# Reading a charged strand edge: a nanobody against a YraN family protein

How do you grip a patch of protein that is both charged and greasy? On this YraN family protein from Sneathiella, lysines sit close to leucine and valine side chains and the exposed backbone of a strand. Polar groups that give up water need new partners, while hydrocarbon needs a snug fit.

The target sequence: MTADQLESKRLHFKKGQRAETVAAFYLRLKGYRIVARQLKTPQGEIDIIAKKGQTLIAVEVKFRPSLEEGLLAVSQLQQQRISRALCNLTAKKSQYSQMDLRHDVIVVRNFKSRPIHVKNAW

The starting nanobody: QVQLVESGGGSVQAGGSLRLSCAASGYTSSLNILGWFRQAPGKEREGVAALSKLLGTTYYADSVKGRFTVSLDNAKNTVYLQMNSLKPEDTALYYCAADPDVSLQMLRPNVYDYWGQGTQVTVSA

Predicted structure:
Amino acid sequence: MTADQLESKRLHFKKGQRAETVAAFYLRLKGYRIVARQLKTPQGEIDIIAKKGQTLIAVEVKFRPSLEEGLLAVSQLQQQRISRALCNLTAKKSQYSQMDLRHDVIVVRNFKSRPIHVKNAW
Amino acid sequence: QVQLVESGGGSVQAGGSLRLSCAASGYTSSLNILGWFRQAPGKEREGVAALSKLLGTTYYADSVKGRFTVSLDNAKNTVYLQMNSLKPEDTALYYCAADPDVSLQMLRPNVYDYWGQGTQVTVSA
């Protein structure tokens, strides 16, 4: 990996962290309570876990120029890992065991436009 | 901040037609997906029909395809469900639902933040 390639990856990582913070703020504005961020489990990592009413959501945050590119950036394997991680969380914490589960994507296209929230993305 | 009110329910004999209306008021300019759901006694609420303004698509449950049509009058902030060739199995409390976000699965109830109170449809044999 060249030095230019390494710097490019560092910039994408920083934008990804900023995008996640924007997404979390956007969710709070919509009435969600953030349960966890960057939750790491043996099954996988979940960017944001939030709840509203009887619904518990796992949110994958993508920083991409368009909705379509954001959705395409979530592989089937990553979807399966996130789903297993969310299910395992509900098995471990009784306060979540009866909640309705949902898997969402938030696409942050830039830091000036409103994020696009895709409910039940898988 | 968004209120949904259904109307047009009633009793009809099998083979008949009804048109349900759902008037939206409040902060309606942000709404994107609009759907119709139904719940029969002792059963879970199920998606019937939905449309997305952003995606320009409509979606129907298999049980109603070809018989029901969802449509939107943006000027009146009103979504309609035209129900033709009604069957006794269509008897249920029908709900209007709306949400400002996008969904790839618009017939799932947990997508929608805003709900109406429901209008009863009864189809007799």

Every structure and outcome here is a computational prediction, not a measurement. Numbering runs sequentially along each chain, without an antibody scheme.

The nanobody starts by binding through its CDR3 loop. Its Asp99, Asp101 and Asp113 all form salt bridges with target Lys119, and its Val102 pairs backbone to backbone with target His117 and Lys119. Each design mutates the incumbent, the best binder so far. Mutations lie in CDR3 unless noted.

## 1. What do p.Asp99Thr, p.Val102Leu and p.Asn110Gly do to binding?

Prediction: Nothing notable; binding holds steady.

Thr99 gives up the salt bridge to target Lys119, and Gly110 loses the hydrogen bonds to target Asp100, Arg102 and Asn120. The longer Leu102 keeps its backbone pairing and reaches target Leu67. Extra packing may offset the polar losses, but the incumbent stays.

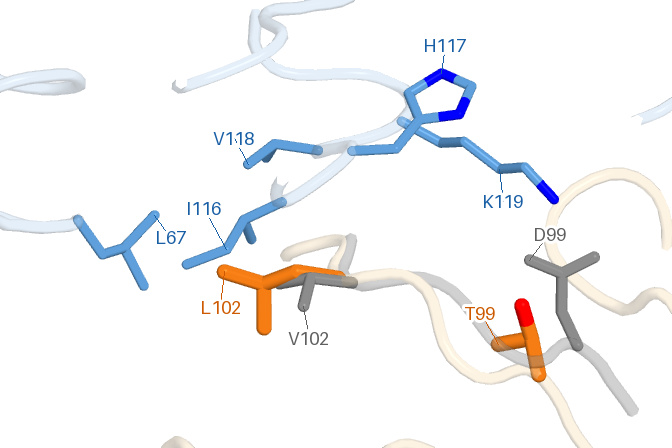
p.Val102Leu and p.Asp99Thr near target Leu67, Val118 and Lys119, with old side chains gray, new ones orange and target residues blue. In every panel, a dashed line is a polar contact in that particular model; some don't hold up in repeat predictions, and the text doesn't count them.

## 2. Does the p.Asn110Arg, p.Asp113Asn variant hold the target more tightly?

Prediction: Seemingly not; its grip loosens sharply.

No reliable pose emerges. Arg110 would bring a long cation close to target Arg102, while Asn113 removes the charge that paired with target Lys52 and Lys119. Either could be responsible.

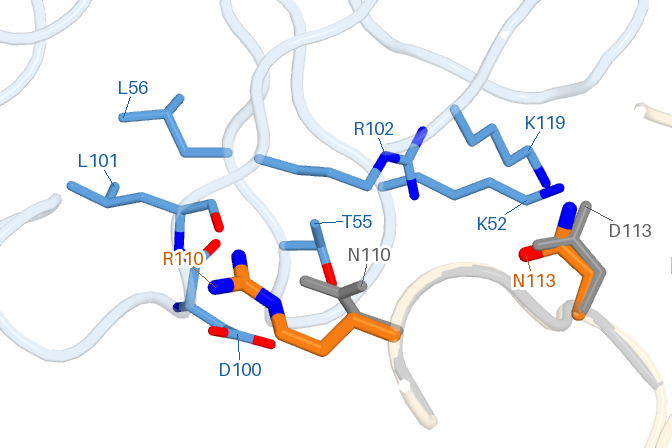
p.Asn110Arg and p.Asp113Asn laid onto the earlier pose, near target Lys52, Asp100, Arg102 and Lys119.

## 3. After p.Asp99Tyr, p.Asp101Asn and p.Leu104Tyr, does the nanobody bind more or less avidly?

Prediction: Far less avidly, it seems.

The model cannot place this binder confidently. Two carboxylates facing target Lys119 are gone, including Asp101, which also bridged to target Lys30. A large ring also replaces the leucine that rested on target Ala121.

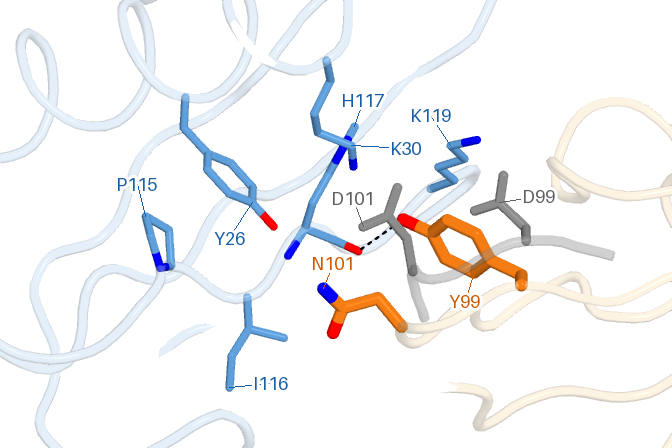
p.Asp101Asn and p.Asp99Tyr near target Tyr26, Lys30, His117 and Lys119.

## 4. Does the p.Asp101Phe, p.Val102Ile, p.Ser103Thr variant outperform the incumbent?

Prediction: No, it underperforms badly.

The pose is again uncertain. Isoleucine and threonine are modest changes, so suspicion falls on Phe101, which offers a hydrophobic ring where two target lysines had an acid.

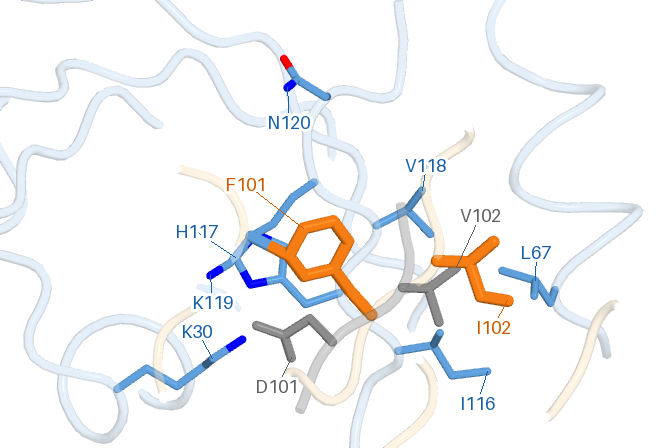
p.Asp101Phe and p.Val102Ile near target Lys30, His117, Val118 and Lys119.

## 5. If we introduce p.Asp99Gln and p.Arg108Gln, should the binder improve?

Prediction: No, expect a decline.

Neutral Gln99 only grazes target Lys119, and position 108 still just brushes target Asn120. Nearby, binder Leu104 leaves target Ala121 and binder Asn110 loses its bond to target Asp100. The missing salt bridge plausibly contributes, though design 1 absorbed that loss.

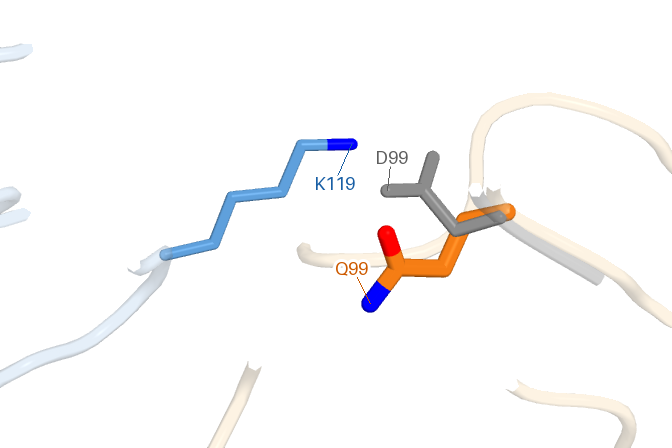
p.Asp99Gln beside target Lys119.

## 6. What do p.Asp99Tyr, p.Asp101Thr and p.Asn110Tyr do to binding?

Prediction: They weaken it greatly.

No dependable complex is modelled. Two acids that paired with target Lys119 disappear, and a bulky ring replaces the small amide that bonded to target Asp100 and Asn120. These effects cannot be separated.

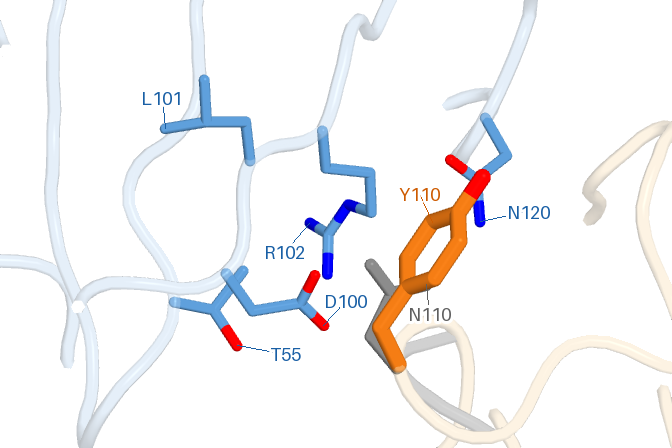
p.Asn110Tyr laid onto the earlier pose, near target Thr55, Asp100, Arg102 and Asn120.

## 7. Does the p.Arg108His, p.Asn110His, p.Val111Thr variant hold on more tightly?

Prediction: Seemingly not; its grip loosens.

His108 makes no lasting contact, and His110 only skims the target residues that asparagine bonded to. Thr111 gains a hydrogen bond to target Asn120 but loses valine's packing and its backbone bond to target Lys119. One new bond apparently cannot repay all that.

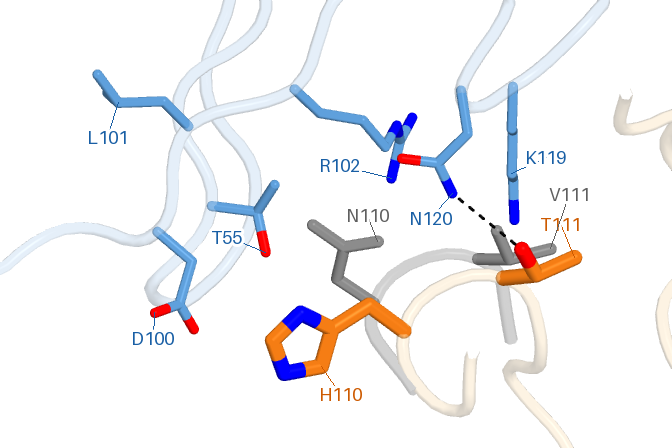
p.Asn110His and p.Val111Thr near target Asp100, Arg102, Lys119 and Asn120.

## 8. After p.Ile33Leu and p.Leu54Arg, does the nanobody bind more or less avidly?

Prediction: More avidly, it seems.

The contacts do not explain this. Position 33, in CDR1, has no stable target contact before or after. Arg54, in CDR2, ends up near target Arg109, normally an unfavorable pairing. The effect may be indirect, perhaps through loop shape. Both mutations enter the incumbent.

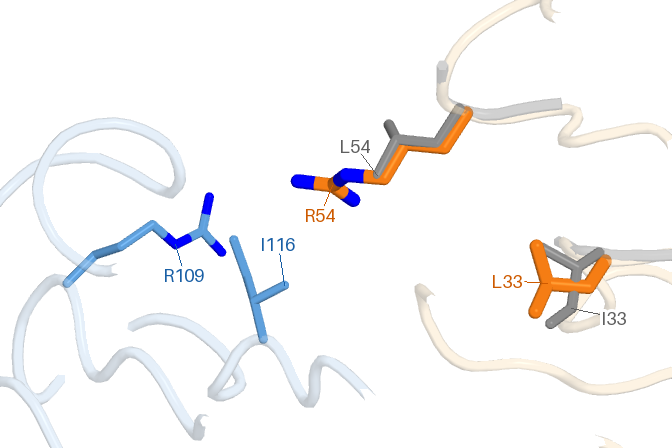
p.Leu54Arg and p.Ile33Leu, with target Arg109 and Ile116.

## 9. Does the p.Ser103Ala, p.Arg108Asp, p.Asp113Asn variant outperform the incumbent?

Prediction: Yes, it outperforms.

Ala103 loses serine's bond to the backbone of target Lys119 but still packs against that residue. Asp108 hydrogen-bonds to target Asn120, while Asn113 surrenders both salt bridges.

Meanwhile the unchanged binder Leu104 gains packing on target Leu71 and Val118, plus a backbone bond with target Lys119. The loop seems to seat better, though no single mutation can be credited. All three carry forward.

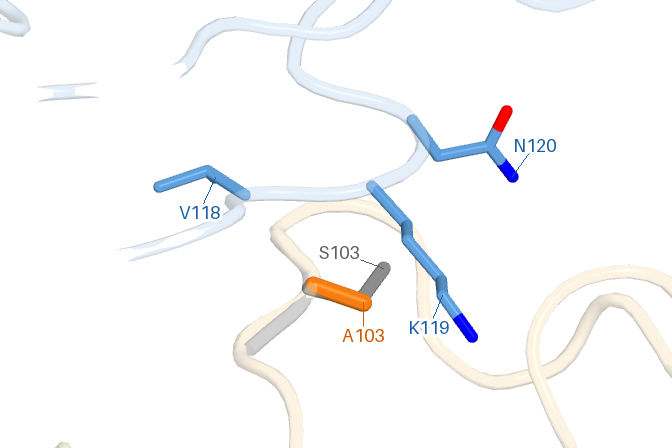
p.Ser103Ala beside target Val118, Lys119 and Asn120.

## 10. If we introduce p.Asp101Tyr, p.Val102Leu and p.Asn110Arg, should the binder improve?

Prediction: No, expect a steep decline.

The model finds no convincing pose. Leu102 was tolerated in design 1, so the likelier causes are the lost salt bridges at 101 and the arginine at 110, where asparagine now bonds to target Thr55.

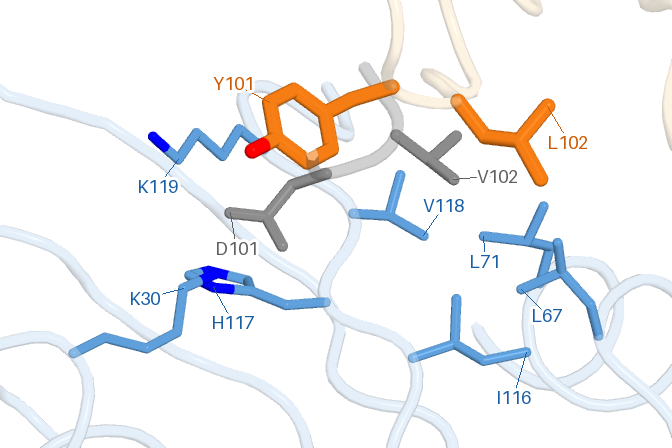
p.Val102Leu and p.Asp101Tyr near target Lys30, Leu67, Val118 and Lys119.

## 11. What do p.Asp101Asn, p.Leu104Phe and p.Asn113Tyr do to binding?

Prediction: They weaken it severely.

The binder's placement is unresolved. Asn101 keeps aspartate's shape but lacks its charge for target Lys30 and Lys119. Phe104 may also crowd leucine's niche by target Leu71, Val118 and Ala121, whereas Tyr113 replaces a residue with little contact.

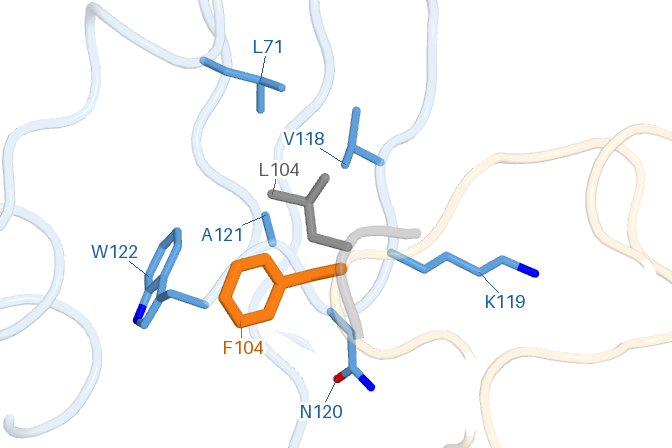
p.Leu104Phe laid onto the earlier pose, near target Leu71, Val118 and Ala121.

## 12. Does the p.Val102Thr, p.Gln105Ser, p.Asn110Phe variant hold on more tightly?

Prediction: Seemingly not; its grip is much looser.

Thr102 preserves valine's contacts, but the shorter Ser105 lets go of target Asn120. Phe110 packs on target Thr55, Asp100 and Arg102 without asparagine's hydrogen bonds. Binder Leu104 also loses target Leu71 and its backbone bond, suggesting a partly unseated loop.

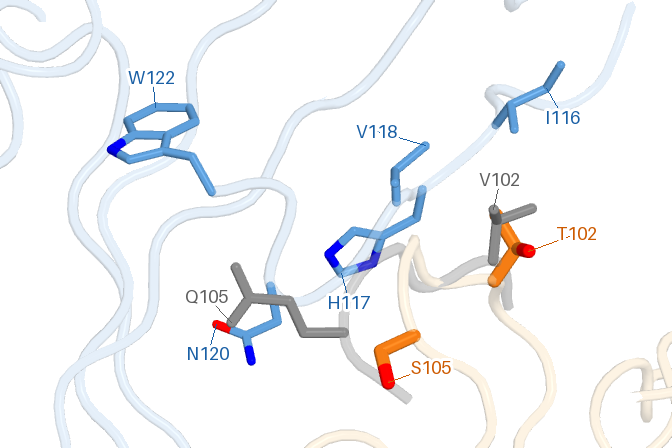
p.Val102Thr and p.Gln105Ser near target His117, Val118, Asn120 and Trp122.

## 13. After p.Leu33Ile, p.Ala103Ser and p.Asn113Asp, does the nanobody bind more or less avidly?

Prediction: Much less avidly, it seems.

These reversions restore Ser103's bond to the target backbone and Asp113's salt bridges to target Lys52 and Lys119, while Ile33 in CDR1 stays clear of the target. Yet binder Leu104 comes off target Leu71 and Val118. That packing may be worth more than the recovered polar contacts.

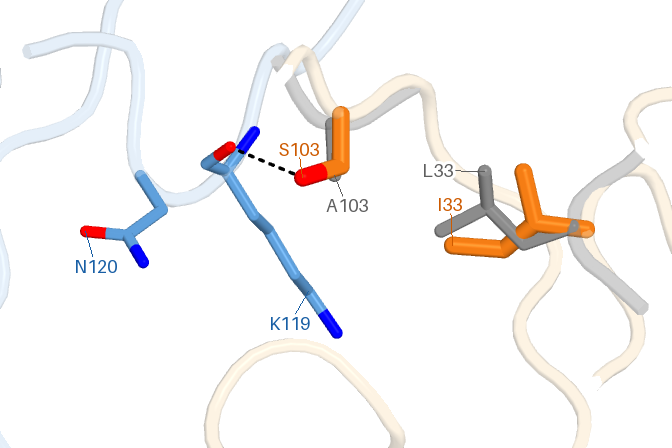
p.Ala103Ser and p.Leu33Ile, with target Lys119 and Asn120.

## 14. Does the p.Val102Phe, p.Gln105Thr, p.Asn110Tyr variant outperform the incumbent?

Prediction: No, it falls far short.

Phe102 extends its packing to target Leu67 and Ile116. However, Thr105 only grazes target Asn120, Tyr110 loses touch with the target, and binder Leu104 slips as in design 12. A local gain seems unable to cover losses along the rest of the loop.

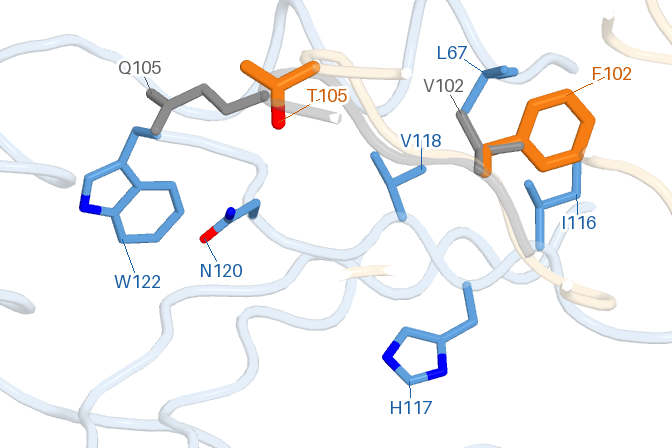
p.Val102Phe and p.Gln105Thr near target Leu67, Ile116, Val118 and Asn120.

## 15. If we introduce p.Val102Leu, p.Leu104Ile and p.Asp108Ser, should the binder improve?

Prediction: Yes, improvement is expected.

Leu102 adds target Leu67 and Ile116 to its packing on Val118, with backbone pairing intact. Ile104 gives up target Leu71 but holds Val118, Ala121 and its backbone bond. Ser108 drops the hydrogen bond to target Asn120, and binder Asn110 drops its bond to target Thr55.

Fuller hydrophobic contact at 102 is the likeliest gain, though it is not isolated. This design becomes the incumbent.

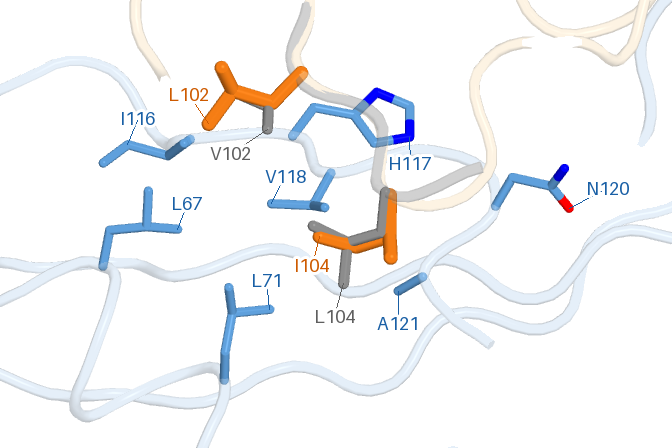
p.Val102Leu and p.Leu104Ile near target Leu67, Leu71, Ile116, Val118 and Ala121.

## 16. What do p.Asp99Glu, p.Asp101Asn and p.Leu102Ile do to binding?

Prediction: They weaken it drastically.

No trustworthy pose remains. Glu99 retains its charge and Ile102 stays hydrophobic, although both change shape. That leaves neutral Asn101, unable to form salt bridges with target Lys30 and Lys119, as the leading suspect.

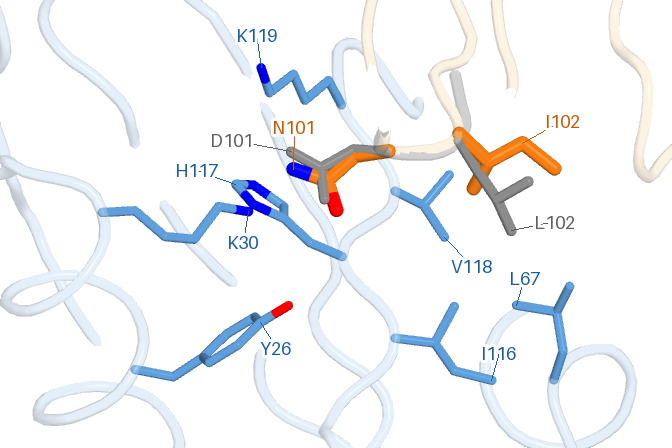
p.Leu102Ile and p.Asp101Asn laid onto the earlier pose, near target Lys30, Leu67, Val118 and Lys119.

## 17. Does the p.Asp101Lys, p.Leu102Lys variant hold on more tightly?

Prediction: Seemingly not; its grip is far weaker.

The model settles on no clear arrangement. In the incumbent's pose, Lys101 would face two target lysines, and Lys102 would bring charge to the greasy patch of target Leu67, Ile116 and Val118.

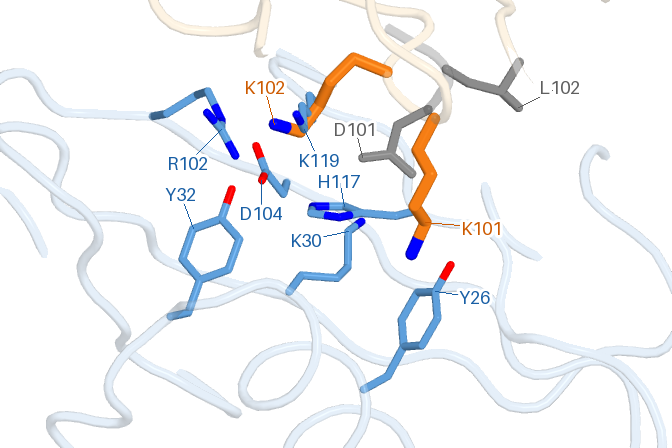
p.Leu102Lys and p.Asp101Lys laid onto the earlier pose, with target Tyr26, Lys30, His117 and Lys119.

## What this target wants

Design 15 is the overall best, with a confidently modelled interface and predicted binding far better than the start. It carries p.Ile33Leu, p.Leu54Arg, p.Val102Leu, p.Ser103Ala, p.Leu104Ile, p.Arg108Ser and p.Asp113Asn.

Its sequence: QVQLVESGGGSVQAGGSLRLSCAASGYTSSLNLLGWFRQAPGKEREGVAALSKRLGTTYYADSVKGRFTVSLDNAKNTVYLQMNSLKPEDTALYYCAADPDLAIQMLSPNVYNYWGQGTQVTVSA

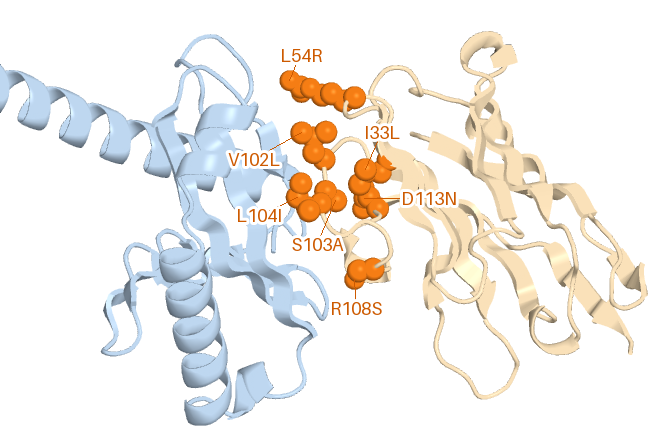
The whole final complex, target pale blue and nanobody pale orange, with side chains that differ from the start as orange spheres.

The predictions favor a CDR3 that pairs with the target backbone from His117 to Asn120, anchored by Asp101 between target Lys30 and Lys119. Every design replacing that aspartate loses a reliable pose, although none changes it alone. Asp99 adds a salt bridge that appears less essential.

They also favor aliphatic side chains on the target's hydrophobic patch: leucine at binder position 102, and leucine or isoleucine at 104, with a small alanine between them. Binder Gln105 and Val111 hold target Asn120, and the compact Asn110 sits by target Thr55 and Arg102.

The changes to avoid, by these predictions, are removing or reversing the charge at 101, putting arginine or a ring at 110, and shortening Gln105. Extra salt bridges, like those from Asp113, do not appear worth having if the packing at 104 is lost alongside them.